# Antibody mutations at the interface with acyl carrier protein

The target was a bacterial acyl carrier protein: MMEGQEMREKLLETAKQILKVNSIDLYKNRHDISEWDSLAHIQLVASIEEEFNLSIPFEEVANINCLADFLKYLEE

The starting antibody Fv, numbered sequentially along each chain, was: VH: QVQLQQSGGGLVQPGGSMKIFCAASGFTFSEYLMDWVRQSPEKGLEWVAEILKESLDSETYYAESVKGRFTITRDDSKSRMSLQMNSLRAEDTGIYYCSGIRSVRDYWGQGTTVTVSS VL: DIQLTQTPLSLPVSLGDQASISCRSSQSRRYKNLSNFLHWYLQKPGQSPKLLIYKLSNRESGVPDRFSGSGSGTDFTLKISSVEAEDLGVYFCSQDLLKRTFGGGTKLEIK

The two are predicted to dock like this:
Amino acid sequence: MMEGQEMREKLLETAKQILKVNSIDLYKNRHDISEWDSLAHIQLVASIEEEFNLSIPFEEVANINCLADFLKYLEE
Amino acid sequence: QVQLQQSGGGLVQPGGSMKIFCAASGFTFSEYLMDWVRQSPEKGLEWVAEILKESLDSETYYAESVKGRFTITRDDSKSRMSLQMNSLRAEDTGIYYCSGIRSVRDYWGQGTTVTVSS
Amino acid sequence: DIQLTQTPLSLPVSLGDQASISCRSSQSRRYKNLSNFLHWYLQKPGQSPKLLIYKLSNRESGVPDRFSGSGSGTDFTLKISSVEAEDLGVYFCSQDLLKRTFGGGTKLEIK
């Protein structure tokens, strides 16, 4: 179980790899990030689900609008 | 032994500038997120800014109240973090702490007083 | 942002009393896992804050077992089963799920 800051850091690391960017703001809307297209969105969700051992309901995937939104699904 | 030693601070007039420092020892500084938290009687403890570890390109985040006026930086080769504060206002008065939060330990510096008054 | 509200602001006690400090979050329906990122700090007079309890209920190294944290959802509590002189100071709850925020503080002081 990771500390909150470590979780945010790991989330940023994963996003940088998937989106192929040098930096990314945790709170920036995905629609303002050109590398975060529809394919990248699906890849990112899948990678985060595996990395954090979590499951995001399919109907909620579209409601993830920034990296910080993934934090809503972290389990104990 | 982990230590965060702060320096700088003092009295400054509204609209002025000041830079405060945090020197780290006892751990591999470049591997840790660092932040500044300030304390005042009116607002209590208030997060100010953070800077991510080197492998995350030292990305920075700021409280809305200081965005555009304050700049957090780190020099990993010197194990040092600094906060440049410009366009200072009376509400920026307080004790400024550097802090590092990791899975191992939460460490705080001793505090540096910044007083913005005419 | 996640706001934290502490009560009471001042808690006068006698040595040996039980003390209970409340922390409430503004974000209950958005983040079901906030308890995993809720921490307590003690600031003794003239010192910087020090971590006391992390992740709701885990005592930091060297913290006596008279300190306990609990809660769920938006309501969190720090209890001190028998207050000692070294426990006096200001207690803060904090969360780091999002941008770090702190409660307003509770001053534990002798009657």

All structures and outcomes described here were computed, and no affinity was measured.

## The loops facing target Q5 and R8

Heavy L52Y was expected to raise affinity for the target. In CDR-H2, leucine had only grazed target E9 and L12, whereas tyrosine packed against both and hydrogen-bonded to target R8. The longer, hydroxyl-tipped side chain probably fitted this helix better, although heavy E50 lost its salt bridge to R8. This candidate became the working design.

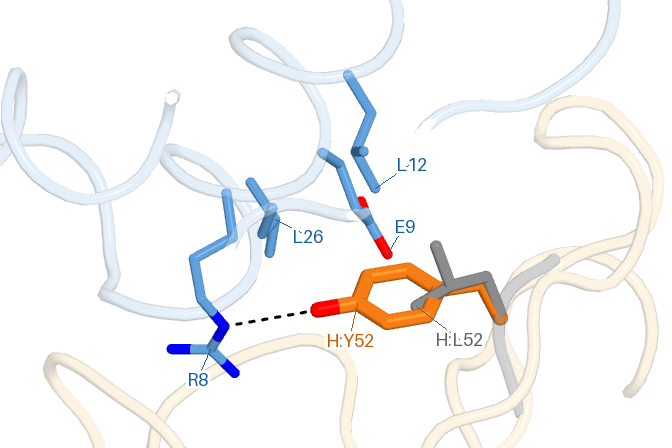
Heavy L52Y beside target R8, E9, L12 and L26, with the old side chain gray, the new one orange and the target blue. Each close-up shows one of several predicted models, with close polar atoms joined by dashes; the discussion ignores those that don't recur across predictions.

Against the target, heavy S30E+D57N+I101T with light D96Y made for a far better predicted binder. Light Y96, in CDR-L3, kept the backbone hydrogen bond to target R8 and added packing, as aromatic rings often do against arginine. The three heavy positions changed little in their contacts, but heavy L56 and E59 gained polar bonds to target K16. No single mutation could be credited, and all were carried forward.

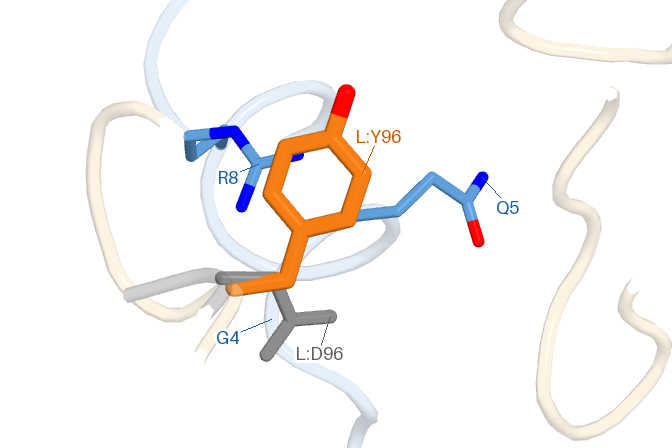
Light D96Y near target G4, Q5 and R8.

For heavy S103R with light R30S+N33R, predicted affinity improved. Heavy R103, in CDR-H3, kept the backbone hydrogen bond to target Q5 and added packing on E6. Light R33, in CDR-L1, gave up contact with target E75 for a salt bridge to E76, while light position 30 remained peripheral. Positive charge plausibly suited these acidic patches, and the whole set entered the working design.

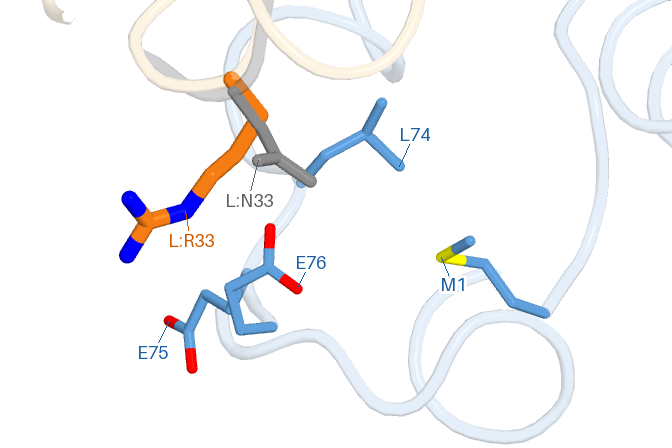
Light N33R near target M1, L74, E75 and E76.

The candidate with heavy L33F+K53W and light S30D+Y96F had much lower predicted affinity than the working design. No reliable complex was modelled, so the cause was uncertain. Tryptophan could not reproduce the salt bridge from heavy K53 to target E9, and phenylalanine may have crowded target Q5, where heavy L33 had packed.

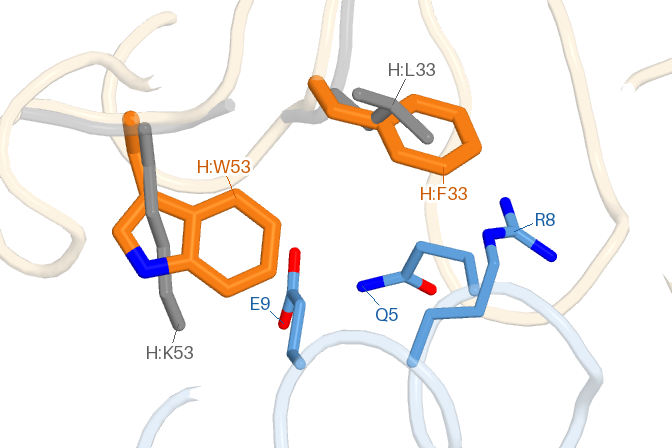
Heavy K53W and L33F, laid onto the earlier pose, near target Q5, R8 and E9.

## CDR-L1 and CDR-H2

For heavy Y52K with light Y31W+L97N, the prediction was greatly weakened binding. The Fv could not be placed with confidence. Lysine would have put a positive charge beside target R8, while the light mutations altered two side chains that had packed on target L71. Any of these could have contributed.

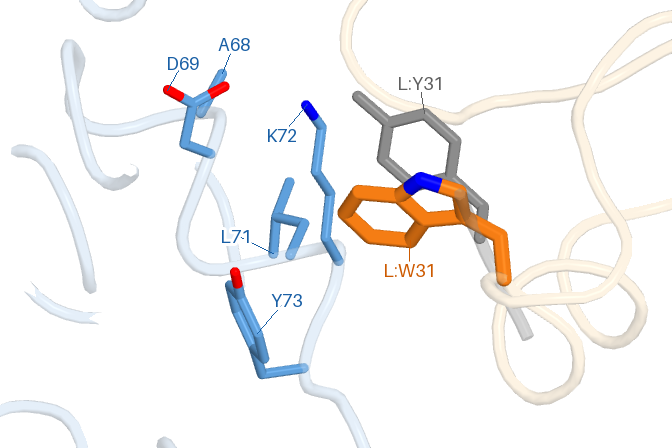
Light Y31W, laid onto the earlier pose, near target A68, D69, L71, K72 and Y73.

Binding was next computed for heavy L56I+R103K with light Y31E+F37W, and the result was a loss. Both heavy replacements preserved their contacts. Light E31, however, only brushed target K72, where tyrosine had packed on L71 and K72, and light W37 traded target G4 for M1. Lost packing at light 31 was a plausible but untested explanation.

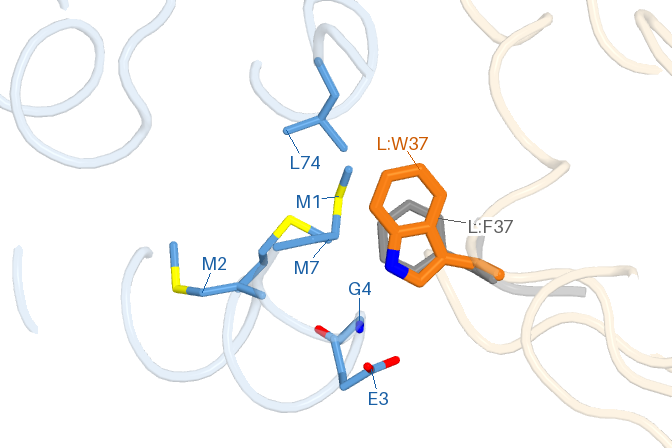
Light F37W among target M1, M2, E3, G4, M7 and L74.

Heavy Y52L+N57D+R103S with light S30R was expected to lower affinity sharply, and gave no trustworthy structure. These reversions removed side chains that had engaged target R8, N22 and E6. All four restored residues had been present in the starting design, whose contacts could be modelled, so their effect may have depended on the surrounding sequence.

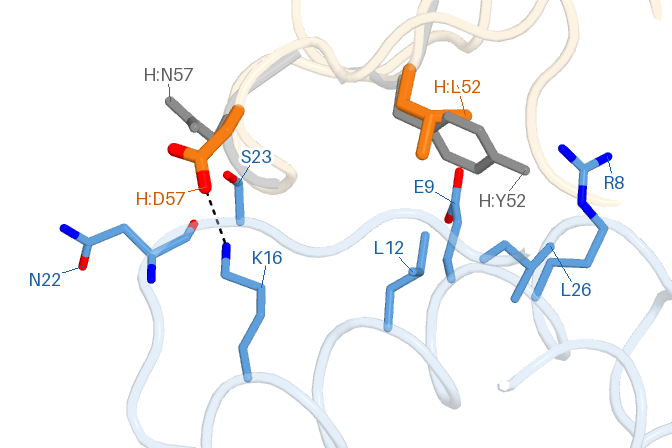
Heavy Y52L and N57D near target R8, E9, L12, K16, N22, S23 and L26.

## CDR-L2 and CDR-H3

Light K55Q made for a far worse predicted binder. This CDR-L2 lysine had packed on target E3 and formed a salt bridge with it. With neutral glutamine, the Fv adopted a different pose, in which position 55 merely skimmed target L39. Since nothing else was mutated, the charge pair probably helped to fix the antibody's orientation.

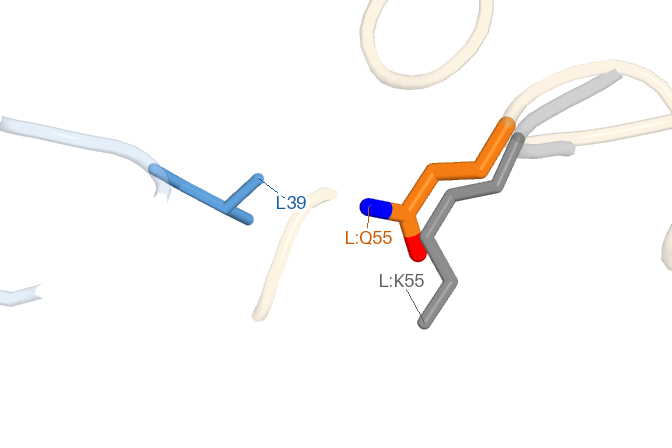
Light K55Q near target L39, with the old binder laid onto the new pose.

For heavy Y52F+T101H+R103K with light L98E, predicted affinity declined steeply. Heavy F52 kept its packing but lacked the hydroxyl to bond with target R8. In CDR-H3, H101 and K103 moved from target Q5 toward M1 and M2, while light E98 stayed marginal. Heavy E50 regained its salt bridge to R8, which evidently did not compensate.

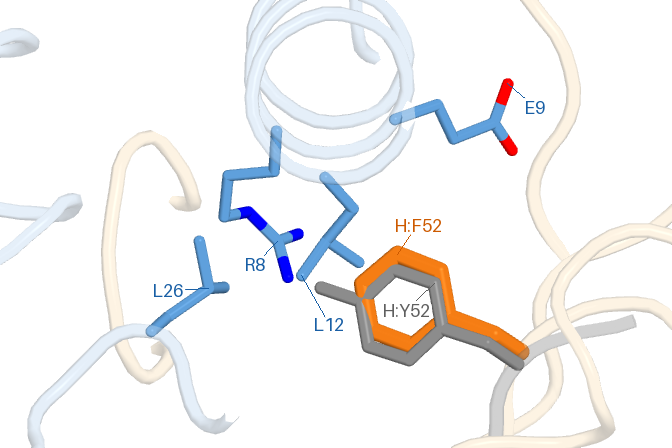
Heavy Y52F beside target R8, E9, L12 and L26.

## Along target G4 to K16

The candidate with heavy L56Y and light Y31S+F37H had much lower predicted affinity, with no dependable pose. It enlarged a side chain lying against target E9 and E13, removed the ring that packed on L71 and K72, and put a more polar ring beside M7 and L74. Their separate costs could not be read from this candidate.

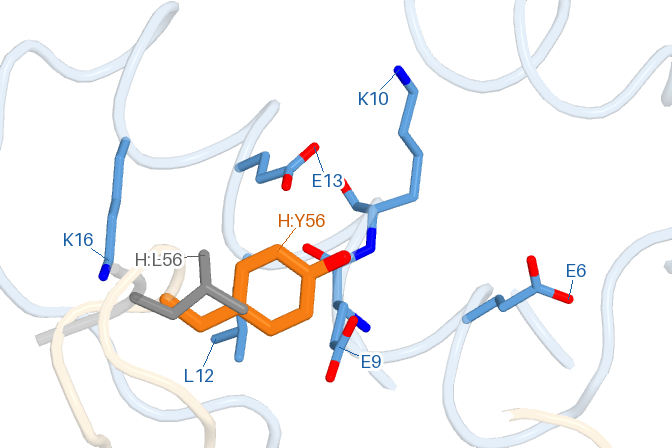
Heavy L56Y, laid onto the earlier pose, near target E6, E9, K10, L12, E13 and K16.

For heavy R103K with light S30P+Y96D, modelled binding was greatly weakened. Light D96 kept the backbone hydrogen bond to target R8, but both it and heavy Y52 lacked packing on that arginine. Heavy K103 lost its hold on target Q5 and E6, and light P30 made no stable contact. The pattern suggested that aromatic cover served R8 better than a nearby opposite charge.

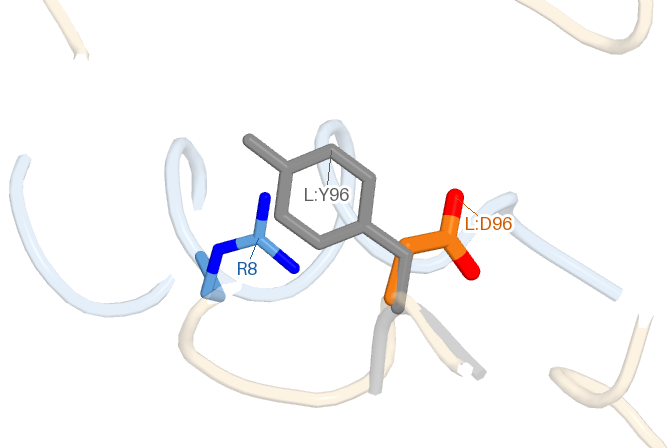
Light Y96D beside target R8.

When binding was computed for heavy K53R, the result was approximate parity with the working design. Arginine preserved the packing and salt bridge with target E9 and also paired with E13. Either long, basic side chain appeared to suit these glutamates, and the added bridge brought no clear benefit. Lysine was retained.

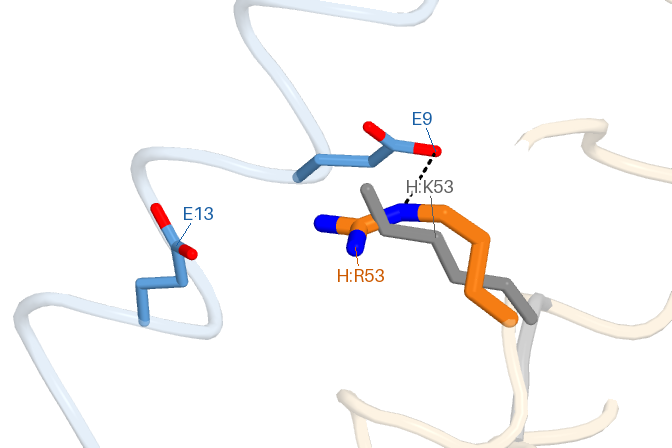
Heavy K53R facing target E9 and E13.

Heavy Y52L+N57D with light Y96R+L98Q was expected to lower affinity severely. No convincing complex emerged. Both tyrosines that had covered target R8 were gone, and one was replaced by a potentially repulsive arginine. Heavy position 57, which had bonded to the backbone of target N22, also lost its side-chain hydrogen-bond donor.

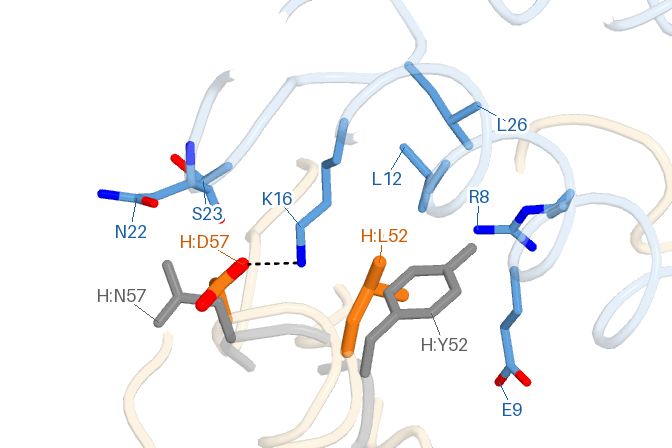
Heavy Y52L and N57D near target R8, E9, L12, K16, N22, S23 and L26.

## The light-chain rim and the neighbouring heavy loops

Light S30N made for an essentially unchanged predicted binder. Asparagine, like serine, scarcely reached target K72, so exchanging small polar residues at this edge seemed to matter little. The working design kept serine.

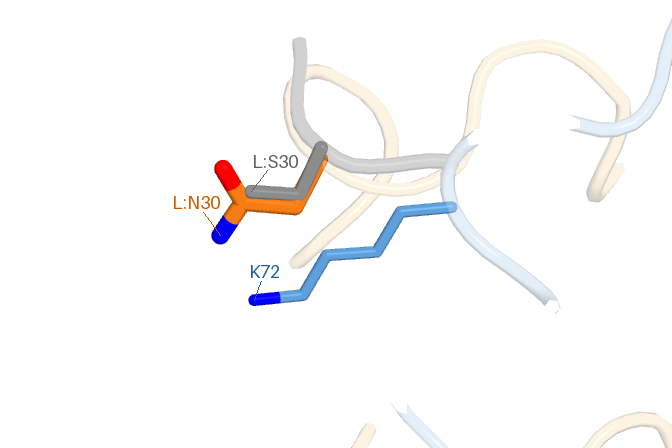
Light S30N near target K72.

For heavy L33Y with light S30M+L98I, predicted affinity fell markedly. Light M30 gained packing on target K72, and light I98 on Y27 and L71. Heavy Y33 still rested on target Q5, but heavy Y52 and K53 lost packing along R8 and E9. The larger residue at heavy 33 may have displaced them, although this was not isolated.

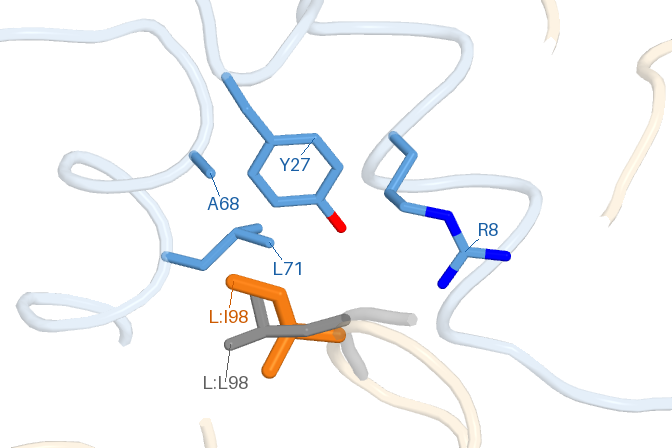
Light L98I near target R8, Y27, A68 and L71.

The candidate carrying heavy L56Y alone had far lower predicted affinity and could not be positioned reliably. Leucine had packed on target E9 and E13, with a backbone hydrogen bond to K16. Isoleucine had kept those contacts, so the tyrosine ring was probably too bulky. This mutation might by itself have explained the earlier result with light Y31S+F37H.

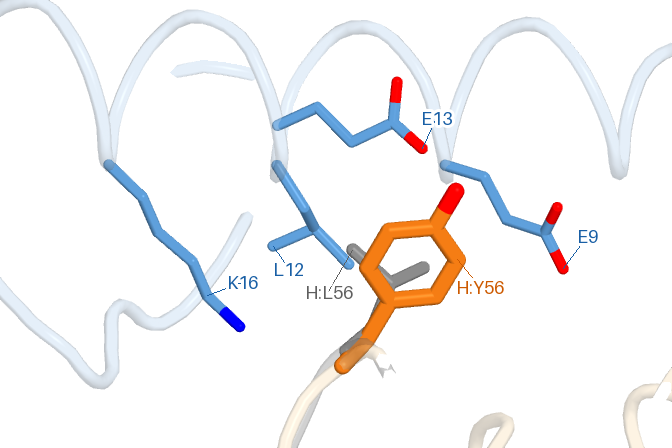
Heavy L56Y, laid onto the earlier pose, near target E9, L12, E13 and K16.

For heavy N57L with light S30D+Y96F+L98I, the prediction was much weaker binding. Heavy L57 packed on target N22 but no longer hydrogen-bonded to its backbone. Light F96 kept its contacts with target R8, D30 packed on K72, and I98 remained marginal. These modest changes did not explain the size of the loss.

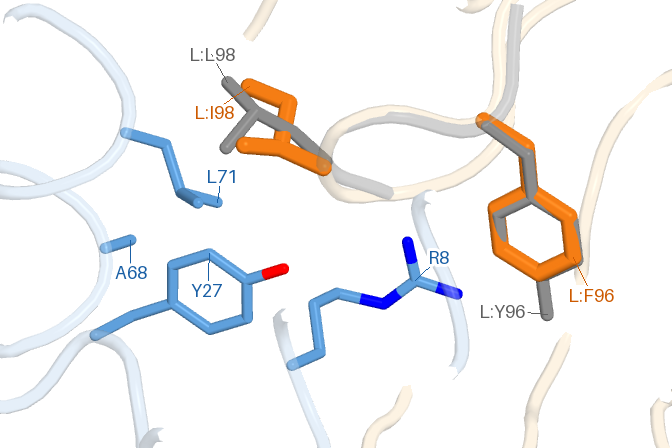
Light Y96F and L98I near target R8, Y27, A68 and L71.

## The interface as a whole

The best design was the third candidate, carrying heavy S30E+L52Y+D57N+I101T+S103R and light R30S+N33R+D96Y. Its interface was modelled with confidence, and it was predicted to bind far better than the starting Fv.

Its sequence was: VH: QVQLQQSGGGLVQPGGSMKIFCAASGFTFEEYLMDWVRQSPEKGLEWVAEIYKESLNSETYYAESVKGRFTITRDDSKSRMSLQMNSLRAEDTGIYYCSGTRRVRDYWGQGTTVTVSS VL: DIQLTQTPLSLPVSLGDQASISCRSSQSRSYKRLSNFLHWYLQKPGQSPKLLIYKLSNRESGVPDRFSGSGSGTDFTLKISSVEAEDLGVYFCSQYLLKRTFGGGTKLEIK

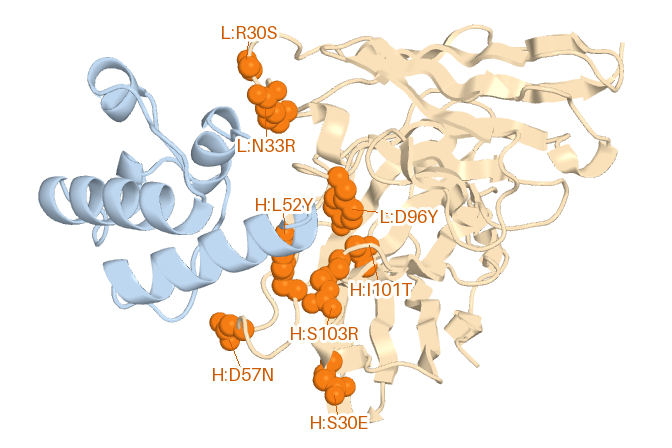
The final complex, with the target pale blue, the binder pale orange and side chains differing from the start as orange spheres.

The predictions favored aromatic packing around target R8, supplied by tyrosines at heavy 52 and light 96. They also favored basic side chains facing the target's glutamates: lysine at light 55 for E3, lysine or arginine at heavy 53 for E9, and arginine at heavy 103 and light 33 for E6 and E76. Single mutations supported the choices at heavy 52, 53 and 56 and light 55, while the rest relied on combinations.

The favored interface also kept leucine at heavy 33 and 56, asparagine at heavy 57 for the backbone of target N22, and heavy E59 opposite K16. Light Y31, F37 and L97 covered the patch around target M7, L71 and L74, while heavy Y61 and light K99 met Y27. The clearest changes to avoid were neutralizing light 55 and placing a bulky ring at heavy 56. Removing the tyrosines from R8 or enlarging heavy 33 also accompanied predicted losses, and extra packing at the rim did not offset disruption along the central helix.